Student: A tryptophan juts from a helix at this site on the target, a nucleotidyltransferase domain-containing protein from Thermodesulfobacteriales. The binder is a 94-residue minibinder.

Target: MFGGSFLQRERVLEELRRLARELLARDRRVLRVILFGSLARGEATVRSDADVLLVVKEEGKEIWGKAWRDWILHFSEALLPVDVIPVRKERAEKIPLFRRALKEGVILAERVPDL

Starting binder: RRRRRRAFVEALRAAESLPHLPVVHAFAEAALDVLERDIGNSPFIAFLRRRLRRVGRRIERERRASDGGVPPFSREDLDDYKELMIFLLEEAAR

What surrounds that tryptophan?

Tutor: The target's Trp64 shares a hydrophobic surface with Trp68, Ile85 and Leu97, bordered by aspartates and arginines. Binder helices 3 and 4 lie across it. All structures and binding changes here come from a computational model, not from measurement.

Student: What does the binder mutation L84F do?

Tutor: Leu84, on helix 4, rests against the target's Phe36, Ile85 and Leu97. Predicted affinity falls. The ring reaches target Phe98 but leaves Phe36, suggesting a poorer fit.

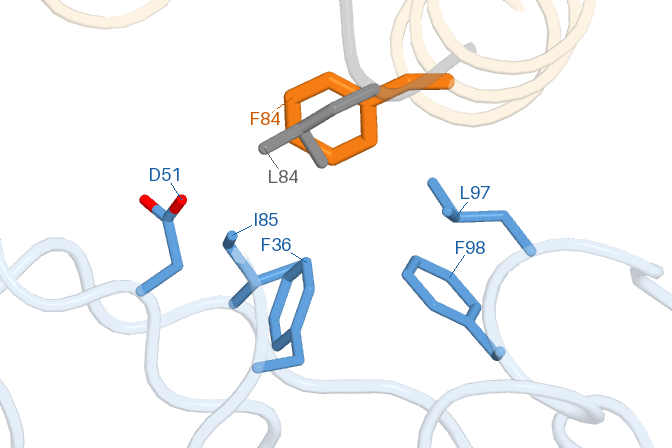
L84F beside target Phe36, Ile85, Leu97 and Phe98, with the old side chain gray, the new one orange and target residues blue. Dashes in these pictures mark polar contacts in a single prediction; a bond that most other predictions lack is treated as absent in the text.

Student: And Y81F+F87Y+E90Q, along the same helix?

Tutor: Only Phe87 has steady partners, the target's Trp64, Ile95 and Phe98. Predicted binding is about the same, so the start remains the current lead. Tyr87 adds contacts, including a hydrogen bond to target Pro86's backbone, and Gln90 grazes target Arg91, but other binder residues lose target Ile85.

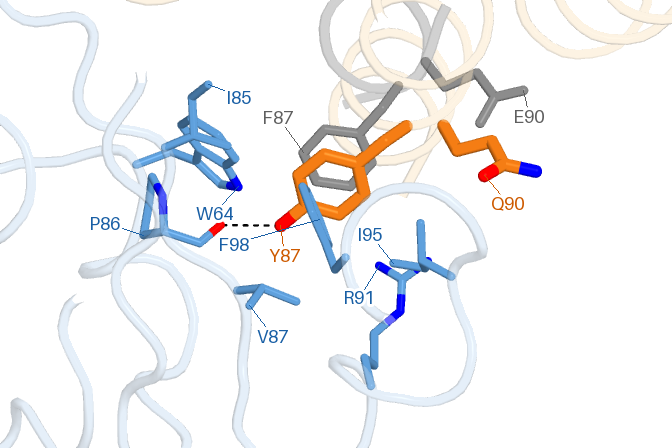
F87Y and E90Q with target Trp64, Pro86, Arg91, Ile95 and Phe98.

Student: What about L88I?

Tutor: Leu88, on helix 4, touches target Trp64 and Ile85. The calculation strongly disfavors this variant and finds no reliable bound arrangement. Branching near the backbone may fit badly here.

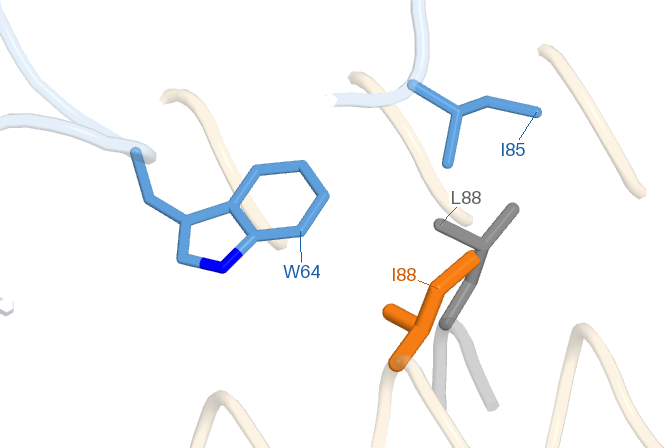
L88I with target Trp64 and Ile85.

Student: How does F44W fare?

Tutor: Phe44, on helix 3, lies against target Trp64 and Trp68. Predicted affinity falls sharply. The binder's placement becomes uncertain, so crowding by the larger ring is only a guess.

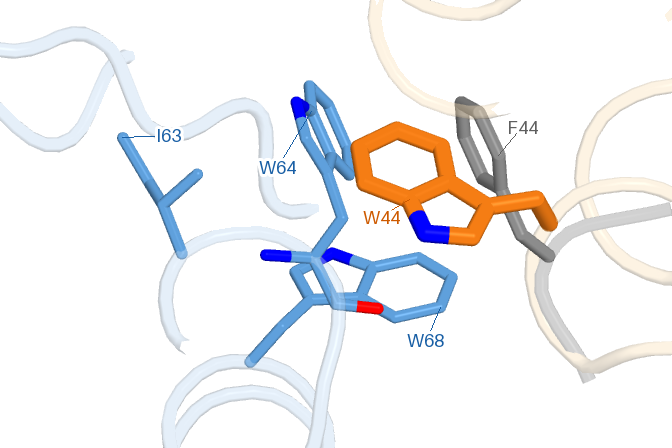
F44W overlaid on the earlier pose, with target Ile63, Trp64 and Trp68.

Student: And F87M?

Tutor: This replaces the ring among target Trp64, Ile95 and Phe98, and is computed to be very unfavorable. No dependable complex emerges; perhaps a flexible chain cannot replace that flat surface.

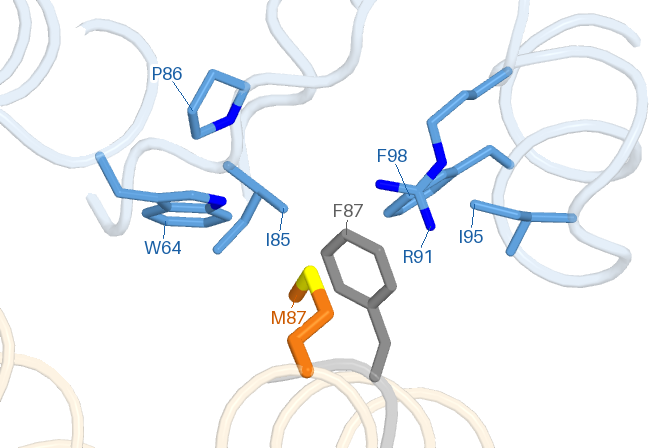
F87M overlaid on the earlier pose, with target Trp64, Ile95 and Phe98.

Student: What happens with R58K+L88M+E91D?

Tutor: Arg58, on helix 3, has no steady partner. On helix 4, Leu88 meets target Trp64 and Ile85, while Glu91 hydrogen-bonds to that tryptophan and pairs with target Arg91. The variant is predicted to bind far more weakly. Asp91 keeps those partners and adds target Arg88, but Met88 loses Ile85, and the binder shifts, giving up its salt bridges to target Arg41. That may be the cost, though no single mutation can be blamed.

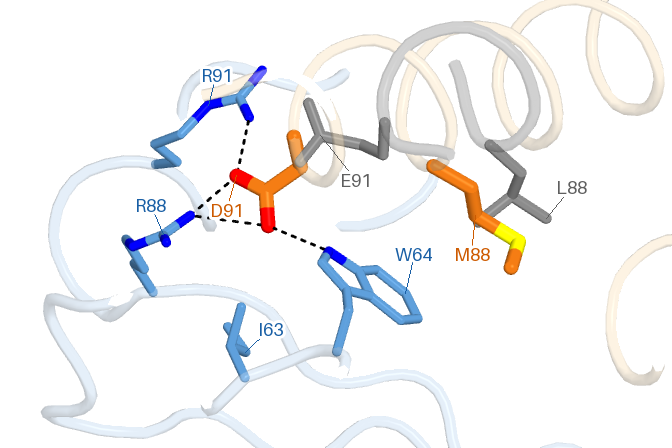
E91D and L88M with target Trp64, Arg88 and Arg91, the old binder overlaid on the new pose.

Student: What about F47I?

Tutor: Phe47, on helix 3, covers target Trp68, Asp83 and Ile85. This variant is predicted to bind worse. Isoleucine touches only target Trp64 and Trp68, apparently lacking the reach to cover the strand.

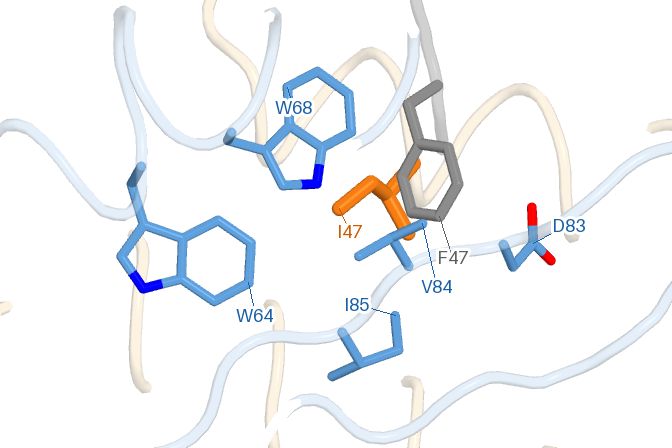
F47I with target Trp64, Trp68, Asp83 and Ile85.

Student: And D79T+D80E+L84M?

Tutor: On helix 4, Asp79 has no steady contact, Asp80 pairs with target Arg41 and Arg100 and touches Leu97, and Leu84 meets target Phe36, Ile85 and Leu97. Predicted affinity rises, making this the current lead. Met84 keeps leucine's partners, and Thr79 brushes target Arg100. Glu80 retains Arg41 and Leu97 but loses Arg100 and nears the like-charged target Asp51. Flexible methionine may settle in better, but the contacts don't explain the gain, and no mutation is isolated.

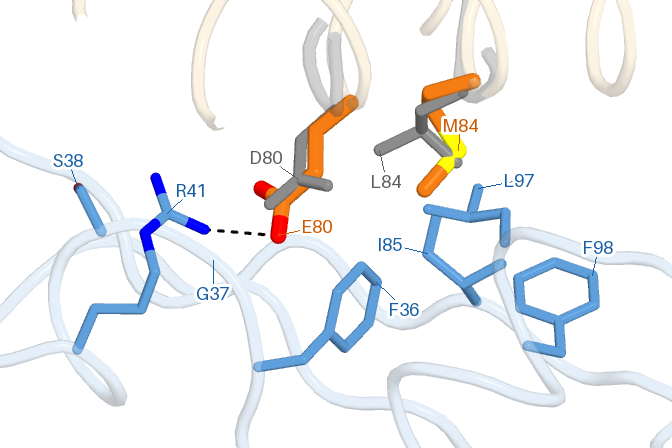
D80E and L84M with target Phe36, Arg41, Ile85 and Leu97.

Student: What does F44I do on that background?

Tutor: It replaces the ring against target Trp64 and Trp68. The variant is predicted to bind more tightly and becomes the current lead. Ile44 touches only Trp64, so added contact is not the reason. Given the F44W result, this spot may prefer a compact side chain.

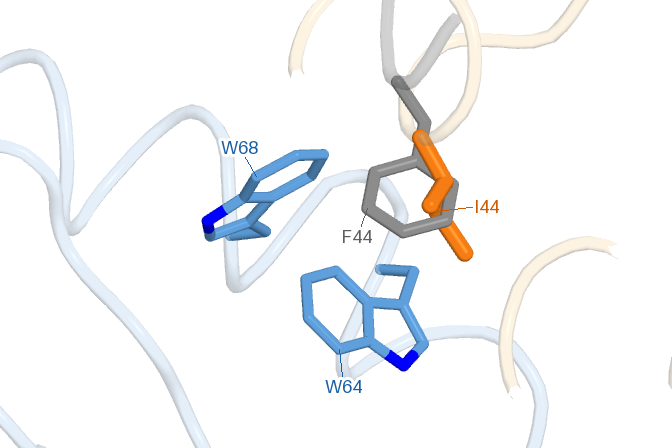
F44I with target Trp64 and Trp68.

Student: How about R51F+E76N+L88K?

Tutor: Binder Arg51, on helix 3, forms salt bridges with target Asp51 and Asp83. On helix 4, Glu76 leans on target Arg41 near Glu43, and Leu88 now touches just Trp64. The combination is strongly disfavored by the calculation, with no trustworthy placement. Lost charge pairing or lysine on a hydrophobic surface could be responsible.

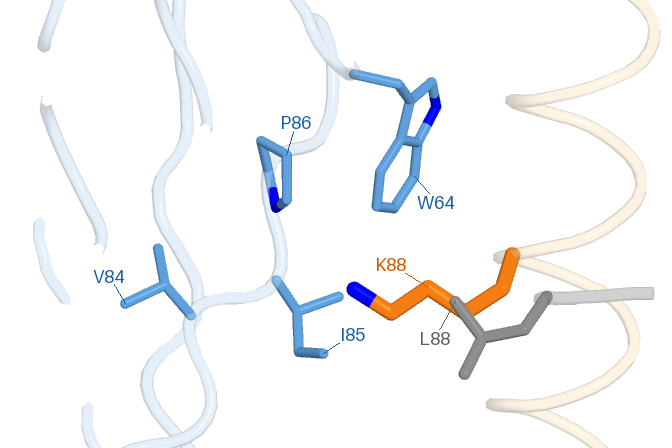
L88K overlaid on the earlier pose, with target Trp64, Val84, Ile85 and Pro86.

Student: And F47Y+E80V+M84R?

Tutor: Phe47 meets target Trp68, Asp83 and Ile85; Glu80, target Arg41 and Leu97; Met84, target Phe36, Ile85 and Leu97. Predicted affinity falls steeply. Tyr47 hydrogen-bonds to Asp83 but leaves Ile85, and Val80 cannot pair with Arg41. Arg84 abandons Phe36 and Leu97 for target Asp51 and Asp83, while binder Arg51 loses Asp51. The new polar contacts probably fail to repay what they displace.

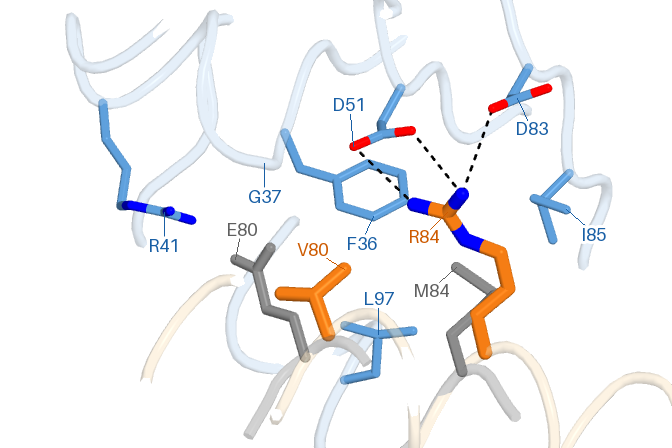
M84R and E80V with target Phe36, Arg41, Asp51, Asp83 and Leu97.

Student: What comes of F47L+R51D+E91M?

Tutor: Phe47 spans target Trp68 and the nearby strand, Arg51 pairs with the target aspartates, and Glu91 holds target Trp64 and Arg91. This variant is predicted to bind much worse, and its position is unresolved. An acid facing acids is a plausible cause, though the other mutations may contribute.

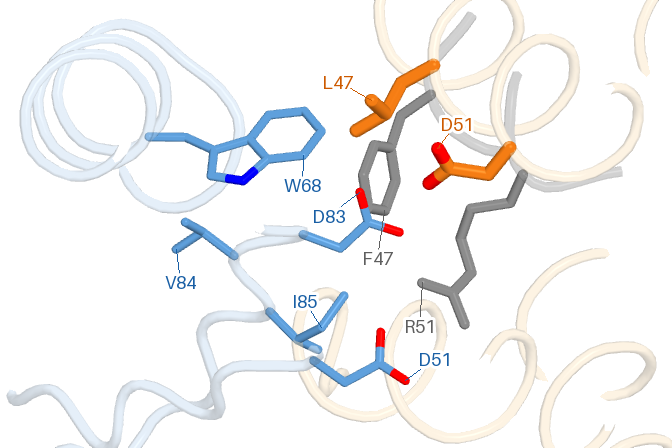
F47L and R51D overlaid on the earlier pose, with target Asp51, Trp68, Asp83 and Ile85.

Student: And R51H alone?

Tutor: Arg51 bridges target Asp51 and Asp83, and the swap is computed to be highly unfavorable. Histidine only skims Asp83. Being shorter and mostly neutral, it likely lacks both the reach and the charge for this acidic patch.

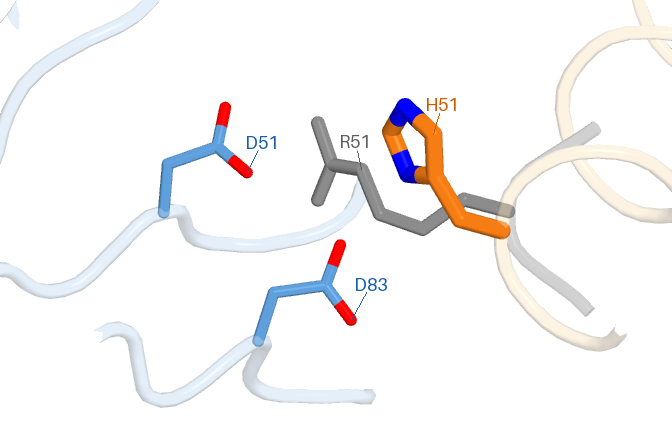
R51H with target Asp51 and Asp83.

Student: What about P43N?

Tutor: In the current lead, Pro43 on helix 3 lightly brushes target Trp64 and Trp68. Predicted affinity falls. Asparagine hydrogen-bonds to Trp64's backbone and rests on Trp68, but binder Arg50 loses a salt bridge to target Asp83. Proline's rigidity may help position the helix.

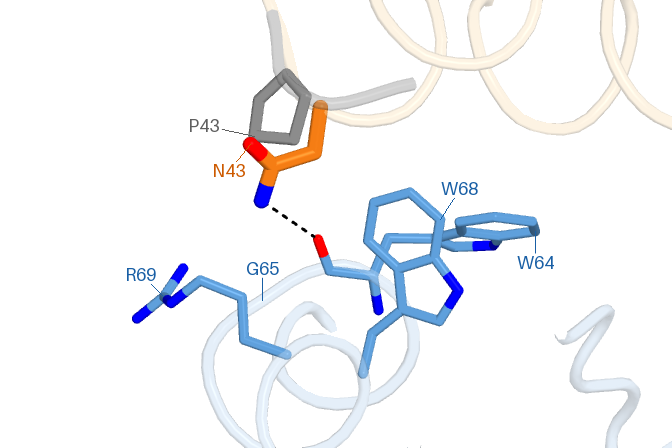
P43N with target Trp64, Gly65, Trp68 and Arg69.

Student: How does F87Y do by itself?

Tutor: Phe87 still sits among target Trp64, Ile95 and Phe98. Computed binding is essentially unchanged, and the current lead stays. Tyrosine keeps those partners, adds target Ile85 and Val87, and hydrogen-bonds to Pro86's backbone. Stripping water from its hydroxyl may cancel the benefit.

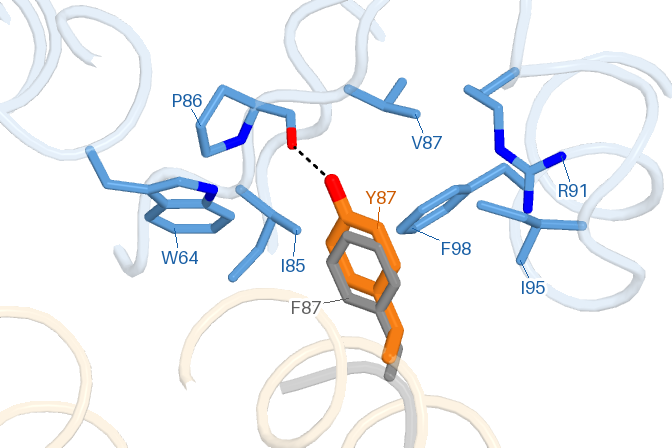
F87Y with target Trp64, Ile85, Pro86, Val87, Ile95 and Phe98.

Student: And F47N+R51H+M84V?

Tutor: Phe47 contacts target Trp68, Asp83 and Ile85; Arg51, the target aspartates; Met84, target Phe36, Ile85 and Leu97. The variant is predicted to bind far more weakly, without a credible bound structure. R51H is already very costly alone, and shrinking the other side chains may add to that.

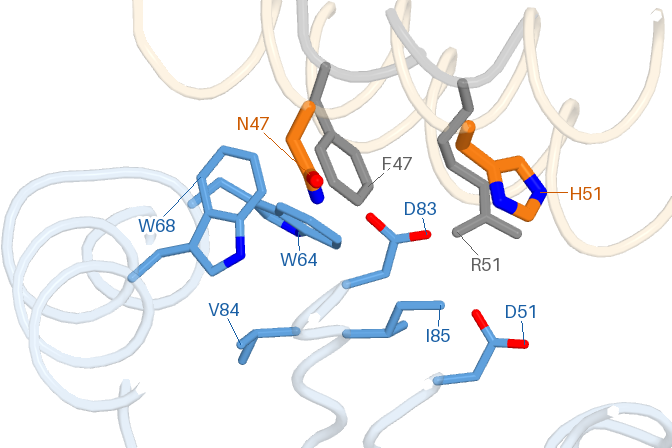
F47N and R51H with target Asp51, Trp68, Asp83 and Ile85.

Student: Which design comes out best overall?

Tutor: The one carrying F44I+D79T+D80E+L84M. It is predicted to bind far better than the start, with a confidently modelled interface.

Final binder: RRRRRRAFVEALRAAESLPHLPVVHAFAEAALDVLERDIGNSPIIAFLRRRLRRVGRRIERERRASDGGVPPFSREDLTEYKEMMIFLLEEAAR

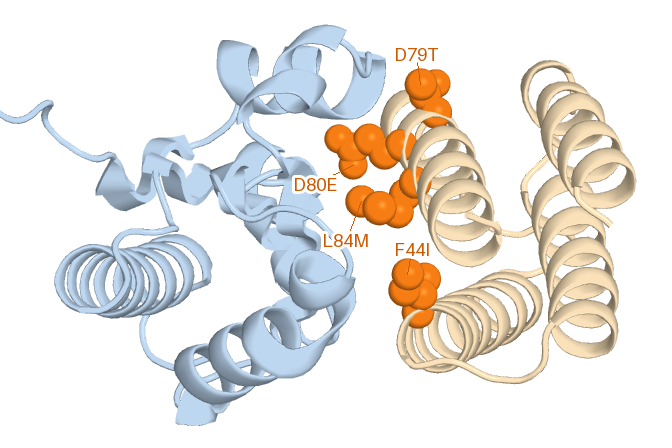
The final complex, with the target pale blue, the binder pale orange and side chains that differ from the start as orange spheres.

Student: So what does this target want from a binder?

Tutor: The predictions favor a closely fitted hydrophobic center edged with complementary charges. On binder helix 3, that means proline at 43, compact isoleucine at 44, phenylalanine at 47, and arginine at 51 reaching target Asp51 and Asp83. On helix 4, they favor methionine or leucine at 84, phenylalanine or tyrosine at 87, and leucine at 88. Acids at binder positions 77, 80, 83 and 91 meet target Arg41, Arg100 and Arg91, though none is tested alone.

The calculations argue against tryptophan at 44, phenylalanine at 84, isoleucine at 47 or 88, removing the ring at 87, and losing the long positive side chain at 51. They also caution against trading existing packing for extra hydrogen bonds or salt bridges.